Designing a nanobody against a cupin barrel protein

The target is a Cupin 2 conserved barrel domain-containing protein from Dikarya, possibly one domain of it: MSNHANTDAEKEVSSWGFQKVFTFVDKPAAYYKPHRHDGLTTHLILNGELHVQFPEDDEPKKQTFGAGARVNVAPNRLHEVWVGKDGCTMVIGEEYDN

The starting nanobody, numbered sequentially along its chain, is: EVQLQASGGGLVQAGGSLRLSCAASRSLLYFYLMGWYRQAPGKQRELVASIDHLGDTDYPDSVKGRFAISRDNAENTVYLQMNSLKPEDTAVYYCNTRDPHGQNFWGQGTQVTVSS

This is the structural model for those sequences.
Amino acid sequence: MSNHANTDAEKEVSSWGFQKVFTFVDKPAAYYKPHRHDGLTTHLILNGELHVQFPEDDEPKKQTFGAGARVNVAPNRLHEVWVGKDGCTMVIGEEYDN
Amino acid sequence: EVQLQASGGGLVQAGGSLRLSCAASRSLLYFYLMGWYRQAPGKQRELVASIDHLGDTDYPDSVKGRFAISRDNAENTVYLQMNSLKPEDTAVYYCNTRDPHGQNFWGQGTQVTVSS
Repeated sequence: MSNHANTDAEKEVSSWGFQKVFTFVDKPAAYYKPHRHDGLTTHLILNGELHVQFPEDDEPKKQTFGAGARVNVAPNRLHEVWVGKDGCTMVIGEEYDN
Repeated sequence: EVQLQASGGGLVQAGGSLRLSCAASRSLLYFYLMGWYRQAPGKQRELVASIDHLGDTDYPDSVKGRFAISRDNAENTVYLQMNSLKPEDTAVYYCNTRDPHGQNFWGQGTQVTVSS
């Protein structure tokens, strides 16, 4: 792999205060079962769709996020993730536990 | 659920080499970070090598130039080549993967013992 310069989107997410910032191209129809993590994370959607549900909400519903959306997941909040049928390109920011 | 199976440990003389393998039950393309950690008795677990989804690697100074992490996406396997081994490298070695949605997966440890 070659060296990678930060993109404008990665610089923007870094400006929000996230220490670990990377771009990820998630596979079409990928699925991530309910899980938690310690730190705040953010996902800036650049292309495709991400569908997210928070099972511990009083009335959980699957929410769809497309290009331009910012999806935050609070520390220790249980979340379940589906990637759209065409995949999802996103910039991800993680606050700690790297 | 992701399963990671680490193997390749053993007993080796100082100055020798070992290659560790970590086979994943899921395509490595689902992870943004893959790595090896080690833990010696009475010590905290420490990172010894990482490789990200773009192939960029990172090593602490204690192993830099002696250890090399690599991956084989076709075999869903991450490797750690350990050269010029020292008794101080004696530890249980664990592989780890991290997905882009914050989940960590750990393998069982494999013992590496380096005799003087």

All structures and binding outcomes here are computational estimates, and none has been measured.

The first mutant is F31→L in the binder's CDR1, and predicted affinity is about the same. Both side chains only graze target F24, which suggests that little depends on this ring. Binder Y32 also loses its hydrogen bond and packing with target E94, at no evident net cost. The starting design remains the running best.

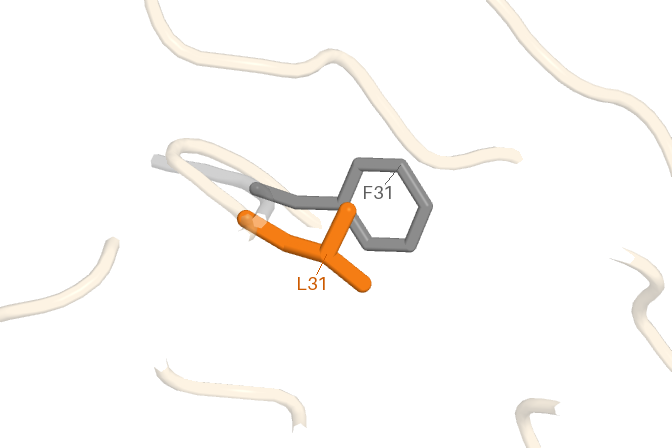
F31→L, with the old side chain gray and the new one orange; target residues, blue in the close-ups, are too distant to be drawn here. Throughout, dashed lines are the polar contacts of just the one model drawn; some don't hold up in repeat predictions, and the text doesn't count them.

With F31→I at the same position, computed binding again holds level. Branched isoleucine merely brushes target F24, and binder Y32 again lets go of target E94. Position 31 seems to accept hydrophobic side chains of several shapes, and phenylalanine stays.

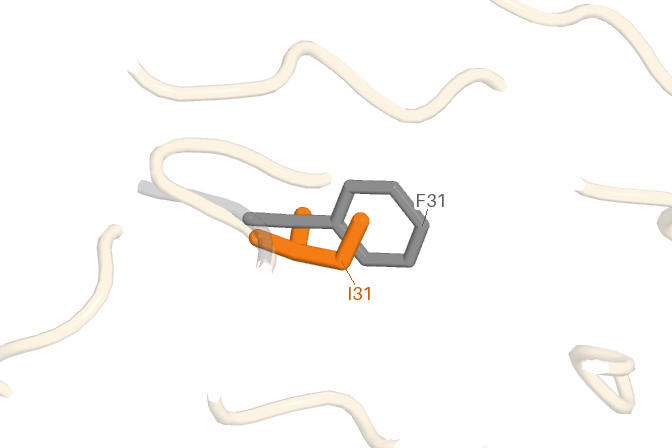
F31→I, with no target residue near enough to draw.

Next door in CDR1, Y30→Q is predicted to bind more weakly than the running best. The tyrosine rests against target K27 and A30, whereas glutamine makes only glancing contact with target F24 and Y32. A broad ring probably covers these nonpolar carbons better than a flexible amide can. The edit is dropped.

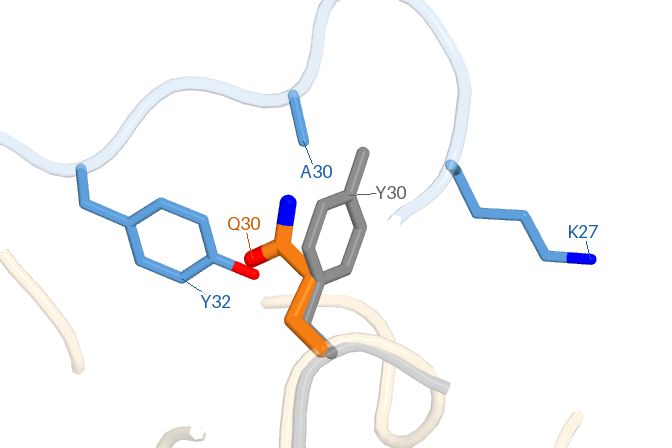
Y30→Q beside target K27, A30 and Y32.

In CDR3, R98→K leaves predicted binding essentially unchanged. Arginine forms a salt bridge with target E94, while lysine keeps the positive charge but finds no steady partner. Elsewhere, binder D56 gains a hydrogen bond to the backbone of target S2. Either that compensates or the bridge itself is dispensable. Arginine is retained.

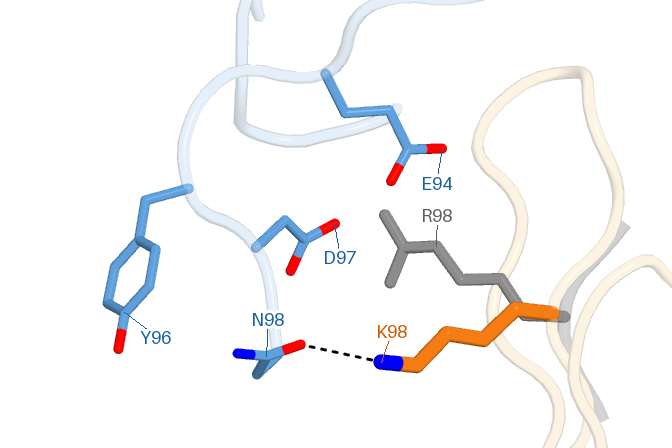
R98→K with target E94, Y96, D97 and N98.

For L29→A in CDR1, predicted affinity is higher. Leucine lies at the fringe of target F24 and K27, and the smaller alanine packs against K27. Removing bulk that makes little contact may let the loop settle closer to the target. This mutant becomes the running best.

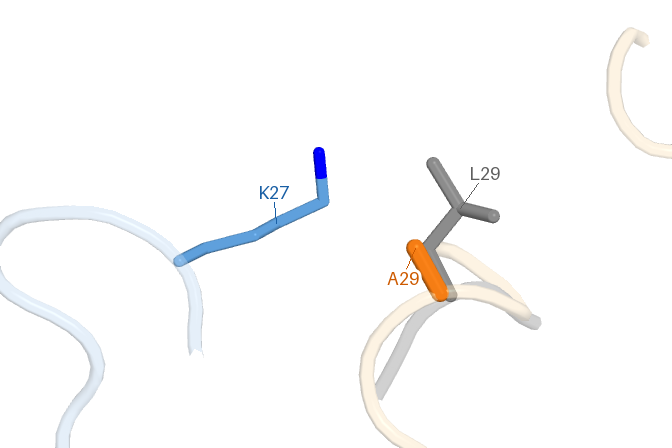
L29→A next to target K27.

The next mutant combines L54→Y in CDR2 with H101→Y in CDR3, and computed binding goes up. Leucine 54 packs only against target H4. Tyrosine keeps that contact, reaches target F22, and hydrogen-bonds to target H4, E10 and the backbone of T23. A ring tipped with a hydroxyl suits such a mixed aromatic and polar patch.

At binder position 101, histidine sits among target Y32, L50, V81 and M90, with a hydrogen bond to target D26 and backbone hydrogen bonds to target H35 and H79. Tyrosine preserves all this and adds packing against target H43, plausibly filling the largely hydrophobic pocket more completely. Neither edit is tried alone, so the credit cannot be divided. Both join A29 in the running best.

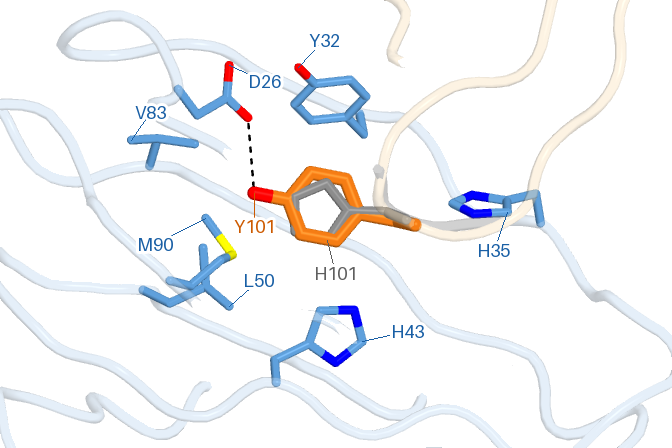
H101→Y among target D26, Y32, H35, H43, L50, V83 and M90.

H53→V in CDR2 is computed to be unfavorable. Histidine lies against target F22 and F24 and hydrogen-bonds to the backbone of target T23. Valine, shorter and without a polar group, keeps only the F24 contact, and binder P100 loses a backbone hydrogen bond to target H43. The site appears to need more than hydrophobic contact, so histidine stays.

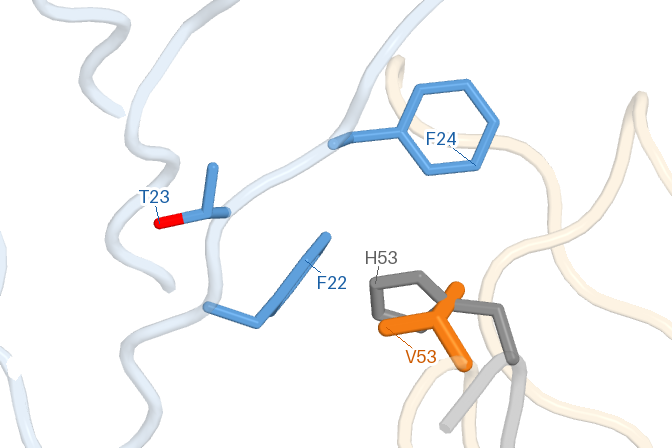
H53→V against target F22, T23 and F24.

When Y32→W in CDR1 is paired with D99→E in CDR3, predicted binding is much weaker. In the running best, binder Y32 packs against target F22, F24 and E94 and hydrogen-bonds to E94, while binder D99 leans on the target's own Y32. The mutant cannot be placed reliably on the target. Both replacements are larger, so crowding is possible, but neither can be singled out and neither is kept.

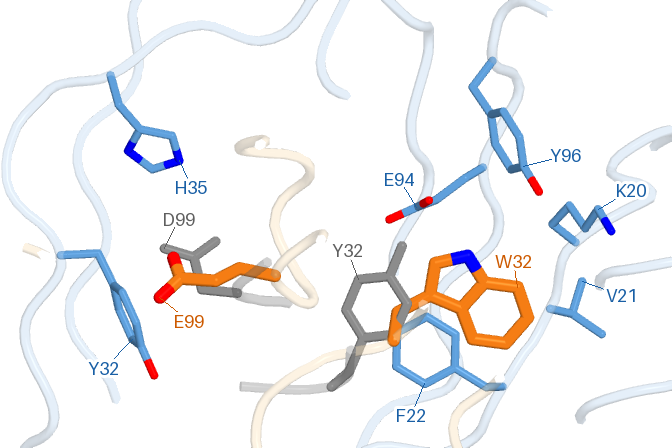
Y32→W and D99→E near target K20, V21, F22, Y32, H35, E94 and Y96.

The CDR1 edit L33→I sends computed binding sharply down. Neither side chain touches the target steadily, so direct contacts do not explain the result. Elsewhere, the salt bridge from binder framework residue E1 to target K33 disappears, as does the backbone hydrogen bond from binder P100 to target H43. Leucine may help position the binding loops, and it is retained.

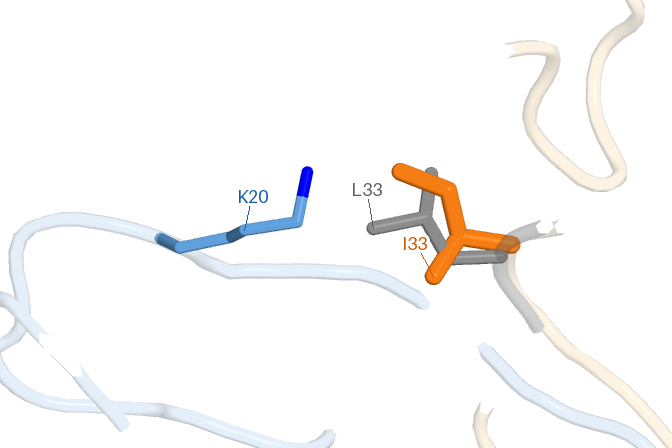
L33→I with target K20.

A mutant carrying L33→Y in CDR1 and D56→G in CDR2 is predicted to bind far more weakly. The new tyrosine reaches target K20, but glycine gives up the aspartate's hydrogen bond to target S2 and only skims target M1 and S2. Binder Y32 and H53 both come away from target F24, H53 loses its bond to the target T23 backbone, and binder R26 ends up near the like charge of target K27. The new contact seems to come with a disturbed interface, though either edit could be responsible. Both are discarded.

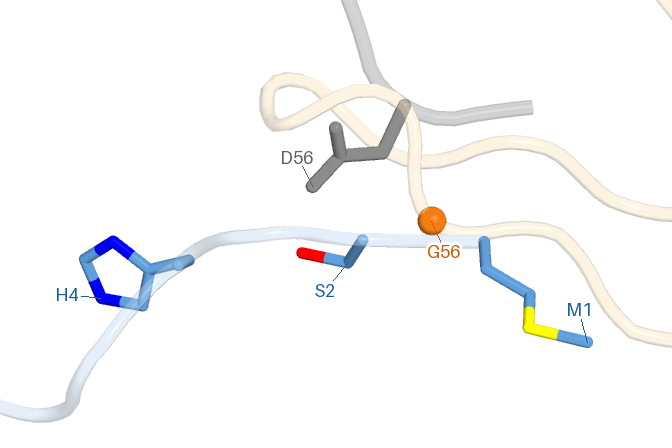
D56→G near target M1, S2 and H4.

With Y32→A in CDR1 and H53→F in CDR2, predicted affinity is lower. Alanine still touches target F22 and F24 but no longer reaches E94. Phenylalanine keeps target F24 while losing F22 and the hydrogen bond to the T23 backbone, much as valine does. Binder A29 and Y54 gain packing on target K27 and T23 respectively, but Y54 loses its bond to target E10, and binder R98 approaches the positive target K20. The lost polar contacts may contribute, and the running best stands.

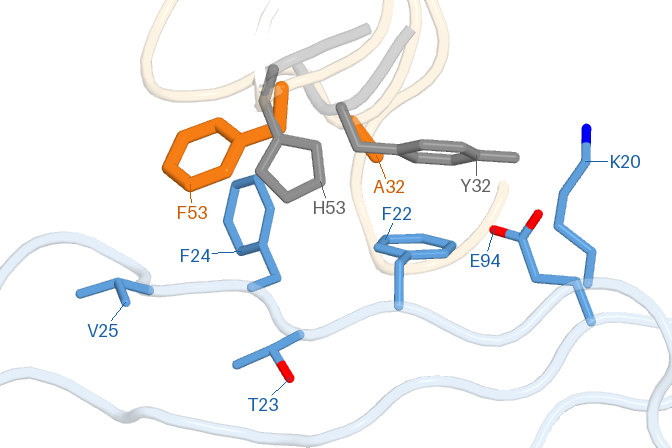
Y32→A and H53→F with target K20, F22, T23, F24, V25 and E94.

Combining Y54→F in CDR2 with Y101→L in CDR3 makes predicted binding much weaker, and no trustworthy arrangement of the complex emerges. Phenylalanine lacks the hydroxyl that lets Y54 hydrogen-bond around target H4 and E10. Leucine offers neither a ring for the pocket nor a polar group for target D26. Since the starting design docks with leucine at 54, suspicion leans toward position 101, but this pair cannot settle it. Both tyrosines stay.

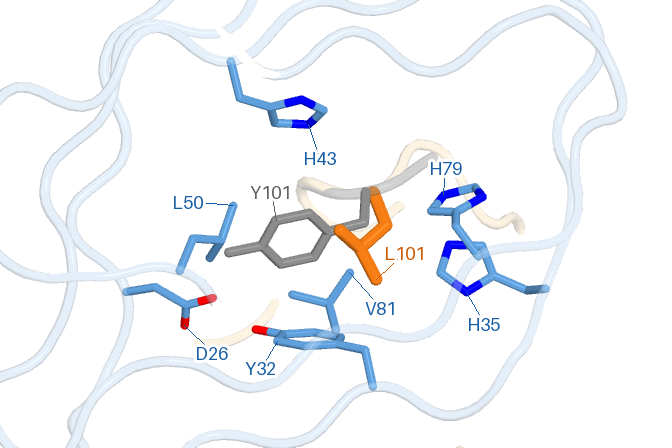
Y101→L laid onto the earlier design's pose, among target D26, Y32, H35, H43, L50, H79 and V81.

Back in CDR2, H53→Y is computed to be strongly unfavorable. Histidine's packing on target F22 and F24 and its bond to the T23 backbone give way to slight contact with T23 and F24. Binder D52 gains a salt bridge with target K20, but binder Y32 leaves target F24, and binder P100 loses its hold on target Y32 and H43. Taken with valine and phenylalanine, this suggests that the site favors a compact polar ring. H53 remains.

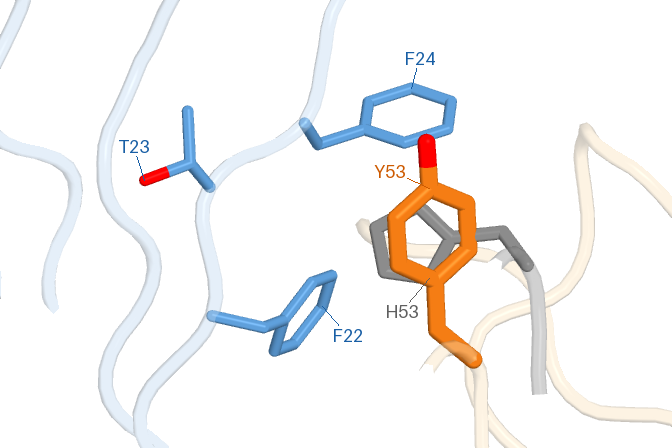
H53→Y beside target F22, T23 and F24.

For A29→W in CDR1 together with R98→A in CDR3, predicted affinity is far lower, and the model finds no dependable binding position. In the running best, A29 now only grazes target F24 and K27, and R98 pairs with target E94. Tryptophan adds bulk where trimming was favorable, and alanine removes a positive charge facing an acid. Either could matter, and neither is carried forward.

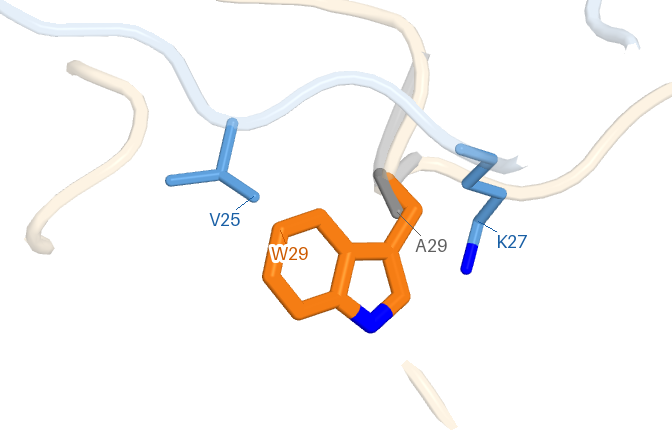
A29→W laid onto the earlier design's pose, next to target V25 and K27.

The single CDR3 edit R98→H brings computed binding steeply down. Histidine, shorter and mostly uncharged, scarcely reaches target E94, and binder E1 loses its salt bridge with target K33. Lysine also lacks the bridge to E94 yet is tolerated in the starting design, so a long, positive side chain may matter more than that particular pairing. Arginine stays.

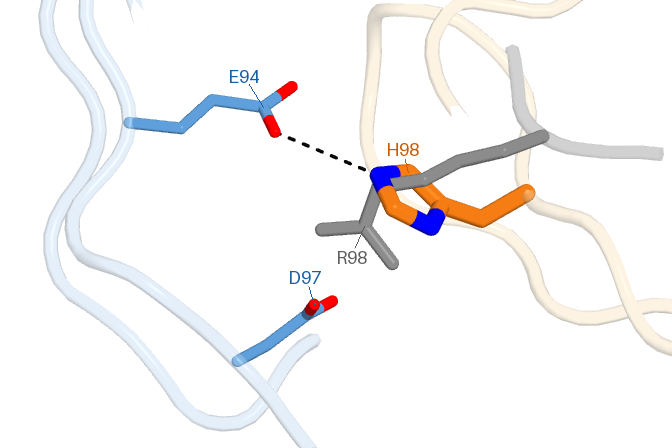
R98→H with target E94 and D97.

Making Y32→F and L33→M together in CDR1 gives weaker predicted binding. Phenylalanine keeps the packing on target F22, F24 and E94 and adds I92, but cannot hydrogen-bond to E94. Methionine, unlike leucine, reaches target F22, as does binder D52. Meanwhile, binder E1 loses its bridge to target K33, and binder Q103 its hydrogen bond to target H35. The E94 bond vanishes harmlessly in the position 31 mutants, so its loss alone is a doubtful explanation. Both edits are dropped.

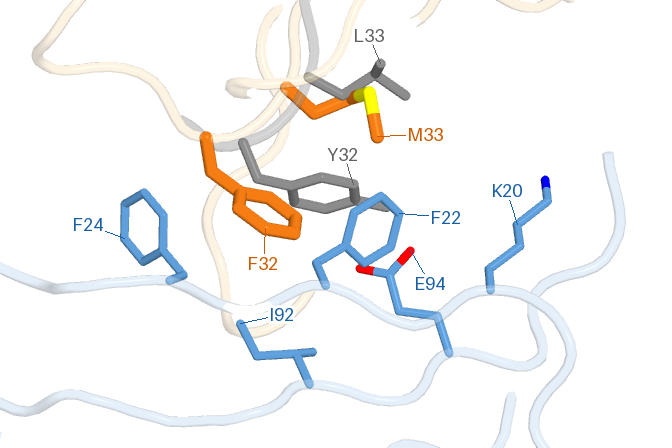
Y32→F and L33→M among target K20, F22, F24, I92 and E94.

With R26→Y in CDR1 and Y101→I in CDR3, predicted binding is far weaker. The edits replace an arginine that hydrogen-bonds to the backbone of target Y31 and the tyrosine that fills the pocket beside target D26. No credible docking results. This echoes the mutant with leucine at 101, although each carries another edit that could be to blame. The running best is unchanged.

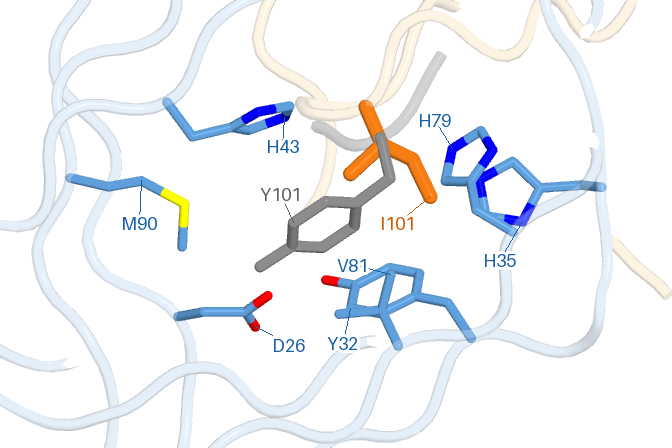
Y101→I with target D26, Y32, H35, H43, H79, V81 and M90.

The best design overall carries L29→A, L54→Y and H101→Y. It is predicted to bind much more tightly than the start, with moderate confidence in the modelled interface.

Its sequence is: EVQLQASGGGLVQAGGSLRLSCAASRSLAYFYLMGWYRQAPGKQRELVASIDHYGDTDYPDSVKGRFAISRDNAENTVYLQMNSLKPEDTAVYYCNTRDPYGQNFWGQGTQVTVSS

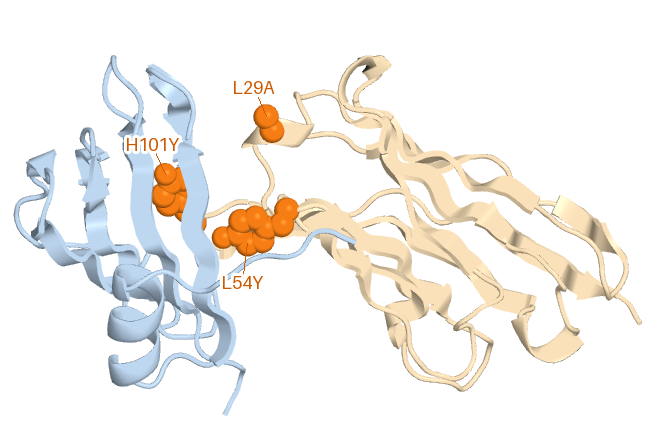
The final complex, with the target pale blue, the binder pale orange and the side chains that differ from the start as orange spheres.

The predictions favor a binder that places rings in two regions of this target. In the pocket of target Y32, H43, L50, V81 and M90, they favor an aromatic residue at binder 101 that can hydrogen-bond to target D26, with binder D99, P100 and Q103 making contacts alongside. On the strand bearing target F22, T23 and F24, they favor binder Y32, the compact polar H53, and Y54, which extends to target H4 and E10.

Around these regions, the computed preferences are a small residue at binder 29, tyrosine at 30, leucine at 33 and a long positive side chain at 98, while 31 tolerates leucine or isoleucine. They argue against replacing H53 or L33, putting glutamine at 30, or putting histidine at 98. On the less certain evidence of paired edits, they also disfavor aliphatic residues at 101, great bulk at 29, replacing Y32, and new contacts gained at the expense of the existing hydrogen bonds and ring packing.